Side-chain changes in a minibinder against a Vulcanisaeta metallo-hydrolase

The target was an M20/M25/M40 family metallo-hydrolase, or possibly one domain of it, from an unclassified Vulcanisaeta.

Target sequence: MIEIAEKGILWVKVTVYGKQSHASLPELGLNAYRLGSELTLEIDRKLHEVFNYEDPLFIPPRSTFEPTKVEPNVGNVNTIPGKHVFYIDCRILPKYSIDEVLRVIKDTANNYCNVHGCRVDVEIVSREDSVQPTSADSEIVRRLAKAIRIVKGLEPKLLGIGGGTYARYLRARGIPVAVWMTSKETAHAPDEHVFLSDIISDIKTVVASLLT

Starting binder: GREVRLVVRFGNVRPVVIINPDMSDEEILEAIKDALTEAAEPLNDELRITKDGNLLADDNGKRISIRLLIALDPNGDFLIMLQVYVYPKERSR

Here is the predicted structure of the unmutated complex.
């Protein structure tokens, strides 16, 4: 597989503020855990609703939005938490800007808290805008694809990924980059090894493509 | 013969391996093993290389991903980079 494109990456931290109280007297508080949990699911639903374009170049072909990290809130079971913090991992197709994803997150969070009487902060933890993909017709892609056909006897598939490589920094400078993703390094069982002899074969294939 | 520069990247360390047409597979293997060992030493943690040339994560709950990046630099020379990642056994980034 030859990678020619990468999704934008956005990690956000969402902090929901309620009011701490004893759990036996809930009317004196505002439960940030309940509100934060509901907001998590509301943002998740909204993002998938709004950003549902599919681009068959990418694997998976859609933008992805996953609630992942949650911070601890209180030390005791009998305490309604006044603060709840969760994070969202976003892998955003180049069709969408990171700013429009942020706008949906912020609007959803603010509208929710306006209705329920909470306060919310949305912070960017990490942001890497998508860069222009490498053209399938670029010389470096054509050379690598030819070398793979000759040496490996297979037709390489061109694709985009949700993760990042060093390719994004070169592509941002207008440099076409082809990334070879060997089938043996794809998401396998934890006890699987990577043999350097396989990598050497791939390196020799690449060198042959560059010298012709 | 012509030499090709292979940049090996793991974390922030980027040793360079010189590859030429006269090298045997064993010579290339040893050069890459030396480069990966050099790159891993400052990190002191997550990548091990067996005598037989297997790359292992230090924890069997983690995976290794290898990617070969190919570009033309602005001077018209080819850049070849072997990028190594170690991450949780869940799907890659």
């Amino acid at each position: 597989m030859i990678e020619i494109a990468e999704k934008g990456i956005l990690w956000v931290k969402v902090t929901v503020y309620g009011k701490q109280s004893h759990a036996s007297l809930p009317e004196l508080g505002l439960n940030a855990y309940r509100l934060g949990s509901e907001l998590t699911l509301e943002i998740d639903r909204k993002l998938h609703e709004v950003f549902n374009y599919e681009d068959p170049l990418f694997i998976p072909p859609r933008s992805t939005f996953e609630p992942t990290k949650v911070e601890p809130n209180v030390g005791n079971v009998n305490t309604i938490p006044g603060k709840h913090v969760f994070y969202i991992d976003c892998r955003i197709l180049p069709k969408y800007s990171i700013d429009e994803v942020l706008r949906v997150i912020k609007d959803t969070a603010n509208n929710y808290c306006n209705v329920h009487g909470c306060r919310v902060d949305v912070e960017i933890v990490s942001r890497e805008d998508s860069v222009q993909p490498t053209s399938a017709d670029s010389e470096i892609v054509r050379r690598l694809a030819k070398a793979i056909r000759i040496v490996k006897g297979l037709e390489p598939k061109l694709l985009g990924i949700g993760g990042g490589t060093y390719a994004r920094y070169l592509r941002a400078r207008g440099i076409p980059v082809a990334v070879w993703m060997t089938s043996k390094e794809t998401a396998h069982a934890p006890d699987e090894h990577v043999f350097l002899s396989d990598i050497i074969s791939d390196i020799k294939t690449v060198v042959a493509s560059l010298l012709t | 013969g012509r030499e090709v520069r292979l940049v090996v990247r793991f974390g922030n360390v980027r040793p360079v391996v010189i590859i030429n047409p006269d090298m045997s597979d064993e010579e290339i293997l040893e050069a890459i093993k030396d480069a990966l060992t050099e790159a891993a030493e400052p990190l002191n943690d997550e990548l091990r290389i067996t005598k037989d040339g297997n790359l292992l994560a230090d924890d069997n709950g983690k995976r290794i991903s290898i990617r070969l990046l190919i570009a033309l630099d602005p001077n018209g020379d080819f850049l070849i980079m072997l990028q190594v990642y170690v991450y949780p056994k869940e799907r890659s980034r």

Every structure and binding outcome described here was computed, and none was measured.

The first candidate changed binder Gly53 to Tyr, and the predicted effect was weaker binding. The glycine, in a strand, had formed a backbone hydrogen bond with target Leu196. With tyrosine, no reliable complex emerged, perhaps because the ring was hard to accommodate beside that pairing. The starting design remained the incumbent, the best so far.

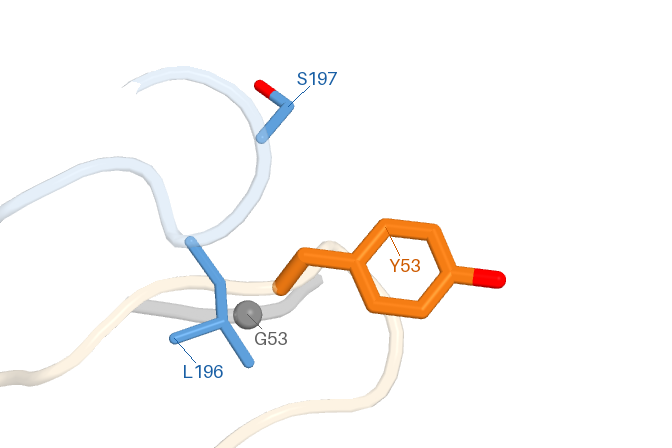
Gly53 to Tyr near target Leu196 and Ser197, with the old residue gray, the new one orange and target residues blue. The close-ups each come from a single predicted structure, whose polar contacts are dashed; the text goes by what most predictions agree on, which may be fewer bonds.

With binder Leu55 changed to Ile, predicted affinity roughly matched the incumbent's. Both isomers of this strand residue hydrogen-bonded through the backbone to target Val194 and lay against target Leu196, so the branching seemed to matter little. Leucine stayed.

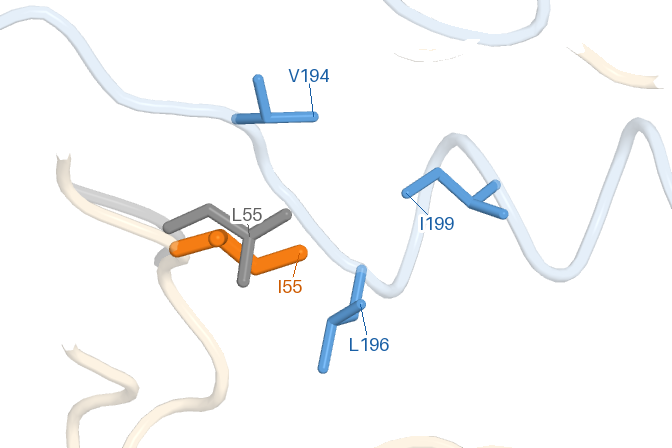
Leu55 to Ile, with target Val194, Leu196 and Ile199.

The next candidate changed binder Asp25 to Ser, Gly53 to Leu, Lys62 to Leu and Leu79 to Phe. According to the prediction, it bound far worse, and it was dropped. Its placement was uncertain. Serine could not replace the salt bridge from helical Asp25 to target Lys204, and position 53 again received a bulky hydrophobe. Lys62 and Leu79 had made little or no contact, but no single change could be blamed.

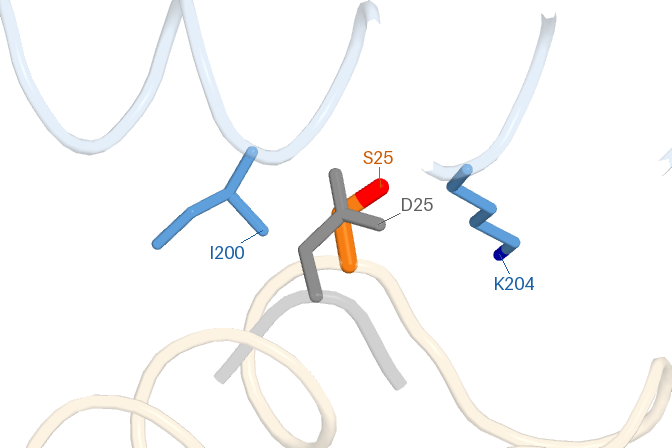
Asp25 to Ser, with target Ile200 and Lys204.

Changing binder Lys62 to Arg, Arg67 to Asp, Ile70 to Asn and Gln83 to Arg gave a far worse predicted binder, with no dependable pose. Ile70, in a strand, had nestled against target Ile140, Leu144 and Val206, a nonpolar patch ill suited to an amide. Arg67 had touched target Val179 and Met181, and Gln83 had hydrogen-bonded to the backbone of target Tyr166. These possible costs could not be separated, and all four changes were discarded.

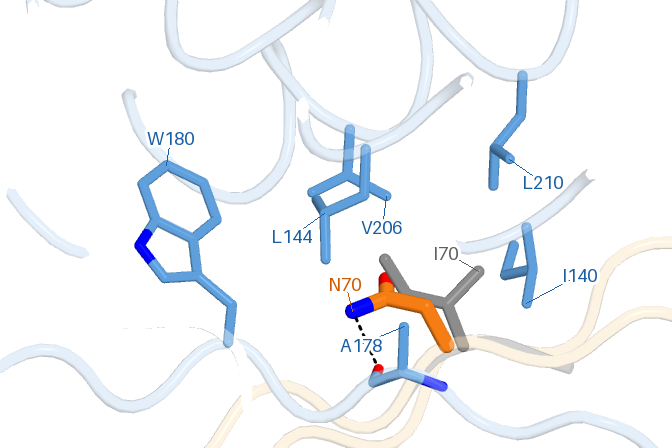
Ile70 to Asn, with target Ile140, Leu144, Ala178, Trp180, Val206 and Leu210.

The variant changing binder Ile32 to Arg was rejected, with much weaker modelled binding. The isoleucine, on the binder's helix, had only grazed target Leu196, Ile200 and Ile203, yet arginine left the complex unresolved. A long, charged side chain probably could not be buried among these hydrocarbon groups.

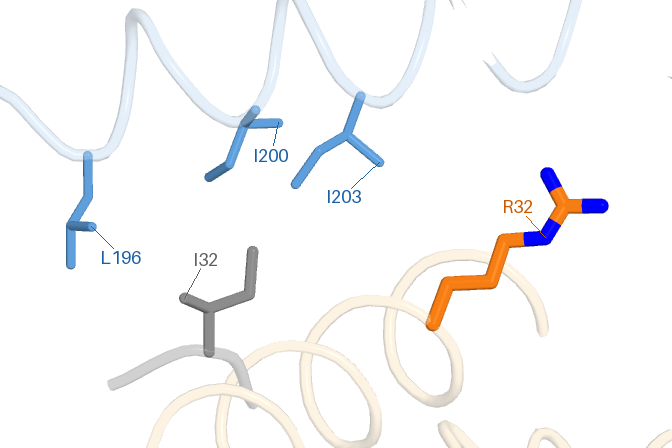
Ile32 to Arg, laid onto the earlier design's pose, with target Leu196, Ile200 and Ile203.

Changing binder Ile66 to Ala was expected to leave binding about the same. This strand residue lost its packing against target Val194 and Ile199 but gained backbone hydrogen bonding with target Thr182, which may have compensated. Isoleucine was retained.

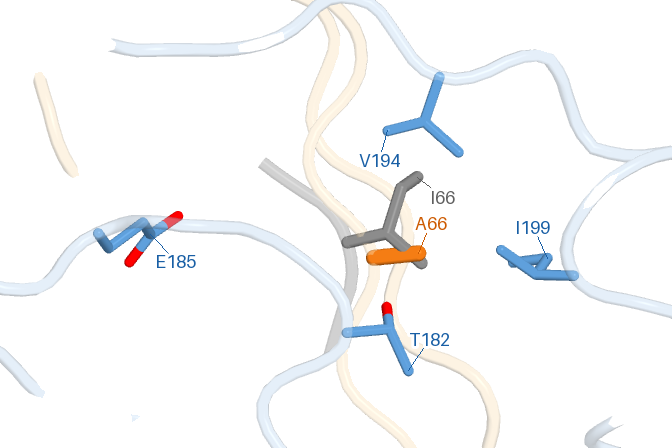
Ile66 to Ala, with target Thr182, Glu185, Val194 and Ile199.

Another candidate changed binder Arg2 to Gln, Asn54 to Ile, Arg67 to Ser and Leu72 to Tyr, and computed affinity stayed level with the incumbent's. Gln2 and Ser67 only brushed the target, whereas Tyr72 reached target Ile140. Ile54 took over Leu55's contacts with target Val194 and Leu196, Leu55 moved against target His193, and Gly53 lost its backbone bond. The strand appeared to have slipped by one residue without net benefit, and nothing was carried forward.

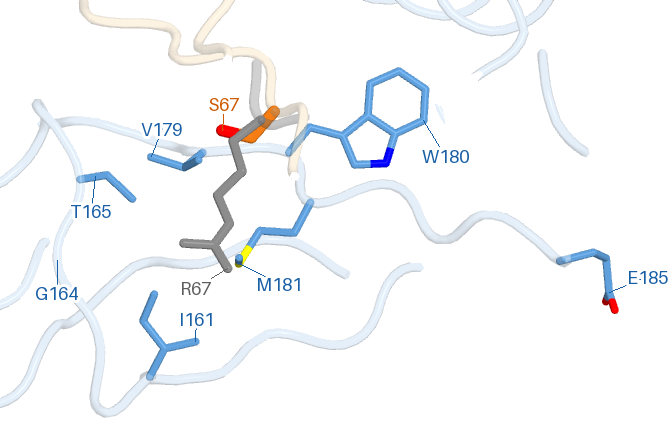
Arg67 to Ser, with target Ile161, Gly164, Thr165, Val179, Trp180, Met181 and Glu185.

Binder Arg9 was then changed to Leu. This variant was predicted to bind better, and it became the incumbent. Both side chains at this strand position rested on target Tyr166, but leucine could cover the ring without bringing a charge. Binder Leu6, Ile19 and Pro21 also gained contact with target Ile203, Val207 and Leu211, respectively, suggesting a closer fit overall.

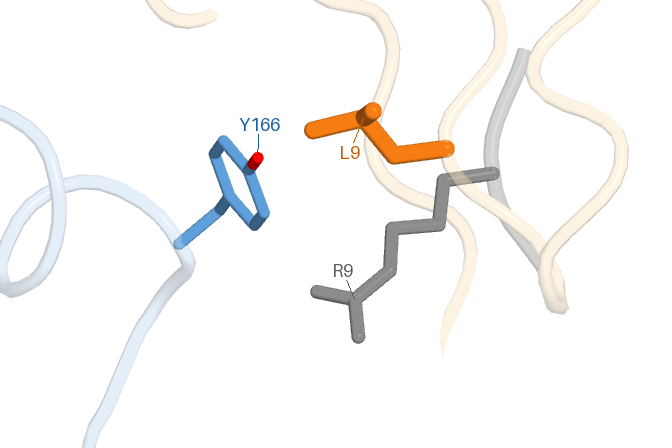
Arg9 to Leu, with target Tyr166.

Changing binder Arg91 to Gln made no appreciable difference to predicted binding. The arginine, in the binder's tail, had been near the target's own Arg91, while glutamine made no lasting contact. Any repulsion between the like charges was presumably minor, and the incumbent stood.

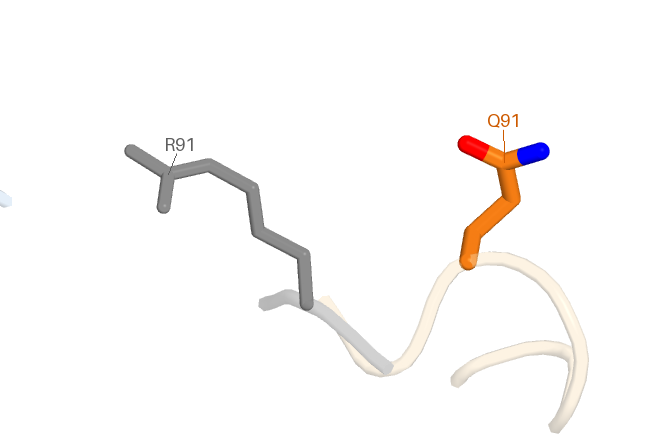
Arg91 to Gln, with the old binder laid onto the new pose and no target residue close enough to draw.

The variant changing binder Leu69 to Arg was discarded, as it was predicted to bind far worse. From its strand, leucine had fitted against target Tyr166, Ala167, Val177 and Val179. No credible pose survived the change, probably because this largely nonpolar site compensated poorly for stripping water from a charged group.

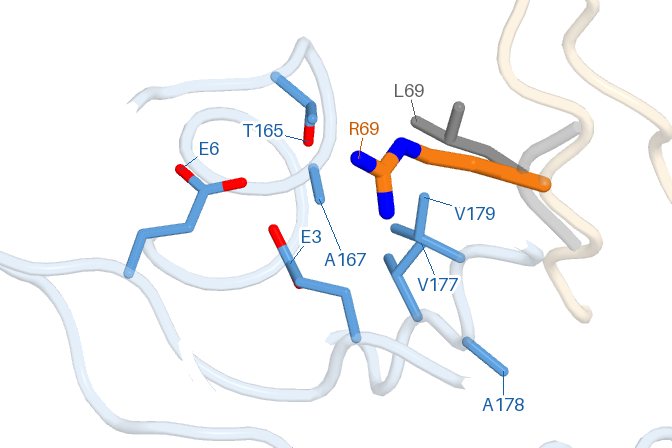
Leu69 to Arg, laid onto the earlier design's pose, with target Glu3, Glu6, Thr165, Ala167, Val177, Ala178 and Val179.

Changing binder Arg67 to Leu left predicted binding neither stronger nor weaker. Leucine kept the contact with target Val179 and added target Thr165, while binder Ile80 lost touch with target Leu210. Like the earlier serine, it suggested that a positive charge was dispensable here. Arginine nevertheless stayed.

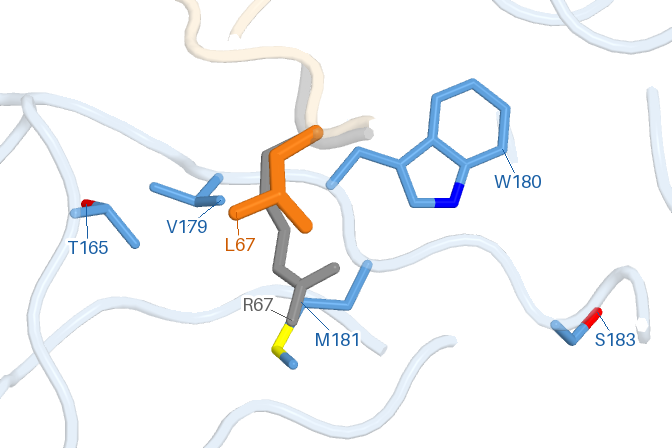
Arg67 to Leu, with target Thr165, Val179, Trp180, Met181 and Ser183.

With binder Gly53 changed to Asn, predicted affinity rose, making this the new incumbent. The backbone bond to target Leu196 persisted. Binder Ile49 now met that leucine and binder Ile70 reached target Leu210, although binder Asp25 drew away from target Ile200. Asparagine made no new contact itself, so its benefit may have been indirect: a compact polar residue might steady the strand where tyrosine, and possibly leucine, disturbed it.

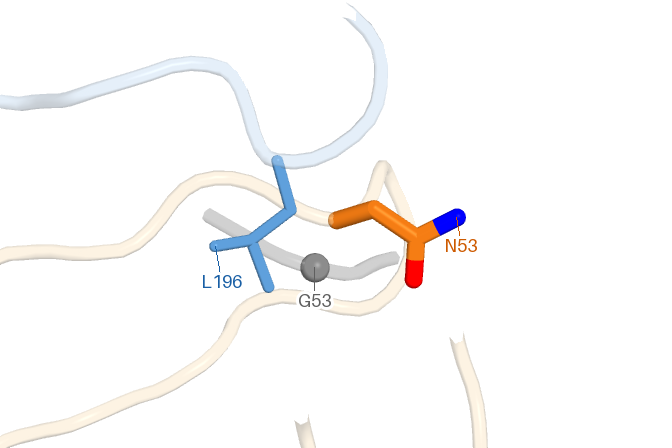
Gly53 to Asn, with target Leu196.

Binder Gln83 was next changed to Arg, this time alone, and according to the prediction it bound worse than the incumbent. Glutamine, in a strand, had lain against target Thr165 and Tyr166 and hydrogen-bonded to the latter's backbone. Arginine kept only the packing on Tyr166. Its longer side chain, which cannot accept a hydrogen bond, apparently did not suit that backbone, and glutamine was retained.

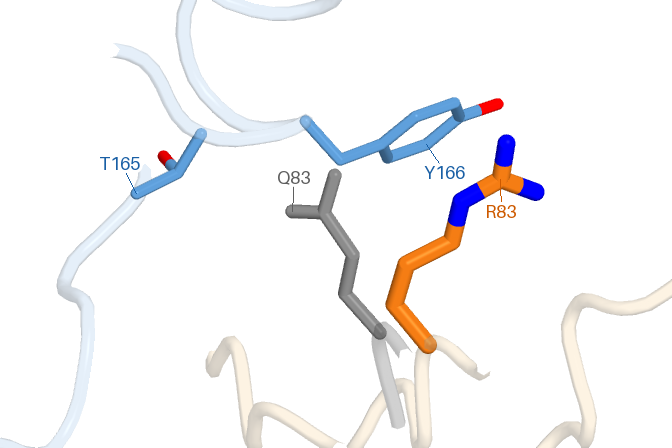
Gln83 to Arg, with target Thr165 and Tyr166.

Changing binder Ile19 to Val, Pro21 to Leu, Phe78 to Tyr and Gln83 to Glu gave a better predicted binder, which became the incumbent. Val19 stayed on target Val207, while Leu21, in a loop, extended proline's contact with target Leu211 to Val207 and Ala208. Tyr78 preserved the ring's packing on target Ile140, Arg143 and Leu210 and added hydrogen bonds to target Glu139 and Arg143, as a hydroxyl at the polar rim of a hydrophobic patch can. Glu83 kept glutamine's contacts.

Elsewhere, binder Arg63 hydrogen-bonded to the backbone of target Pro190, and binder Ser65 and Arg67 engaged target Glu185, while binder Val4 and Ile64 lost contact with target Val207 and Val194, respectively. No one change could be credited with the gain.

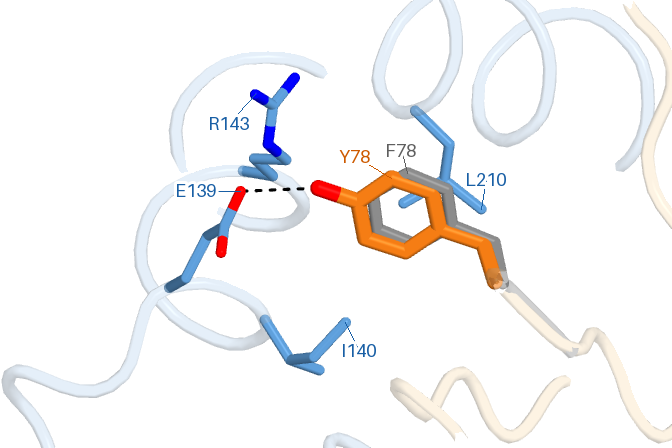
Phe78 to Tyr, with target Glu139, Ile140, Arg143 and Leu210.

Binder Leu69 to Arg was tried again on this incumbent and was dropped, with modelled binding far weaker. Leucine had still occupied the site formed by target Tyr166, Ala167, Val177 and Val179, and arginine again yielded no trustworthy complex. The gains elsewhere apparently could not offset a charge there.

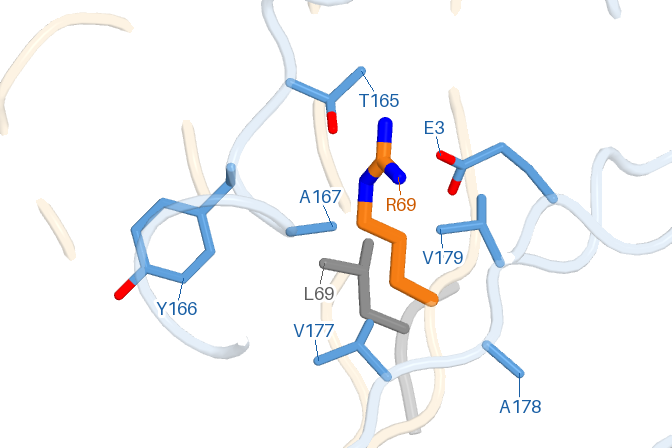
Leu69 to Arg, with target Glu3, Thr165, Tyr166, Ala167, Val177, Ala178 and Val179.

The best design overall therefore carried Arg9 to Leu, Ile19 to Val, Pro21 to Leu, Gly53 to Asn, Phe78 to Tyr and Gln83 to Glu. It was predicted to bind far better than the starting design, with a confidently modelled interface.

Final binder: GREVRLVVLFGNVRPVVIVNLDMSDEEILEAIKDALTEAAEPLNDELRITKDNNLLADDNGKRISIRLLIALDPNGDYLIMLEVYVYPKERSR

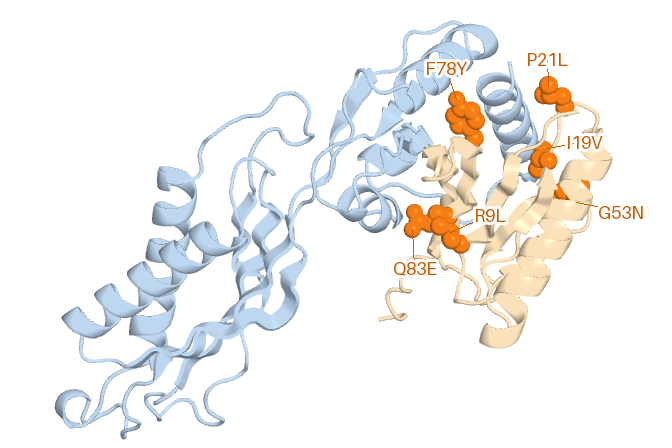
The whole final complex, with the target pale blue, the binder pale orange and the side chains that differ from the start as orange spheres.

The predictions favored a binder that paired its strand backbones with the target and covered the neighboring hydrophobic surface. Binder positions 53 and 55 bonded to target Leu196 and Val194, and positions 68 and 70 to target Trp180 and Ala178. Aliphatic side chains suited binder positions 32 and 69, leucine at 9 was preferred against target Tyr166, and Ile70 lay on target Ile140 and Leu144. Asparagine was favored at 53, and glutamine or glutamate at 83. The best design also had Leu21 over target Val207, Ala208 and Leu211, Tyr78 beside target Glu139 and Arg143, and Asp25 opposite target Lys204, though none was tested alone. Binder positions 66, 67 and 91 tolerated substitution. The predictions argued against tyrosine at 53, arginine at 83 and, most strongly, arginine in the nonpolar sites at 32 and 69.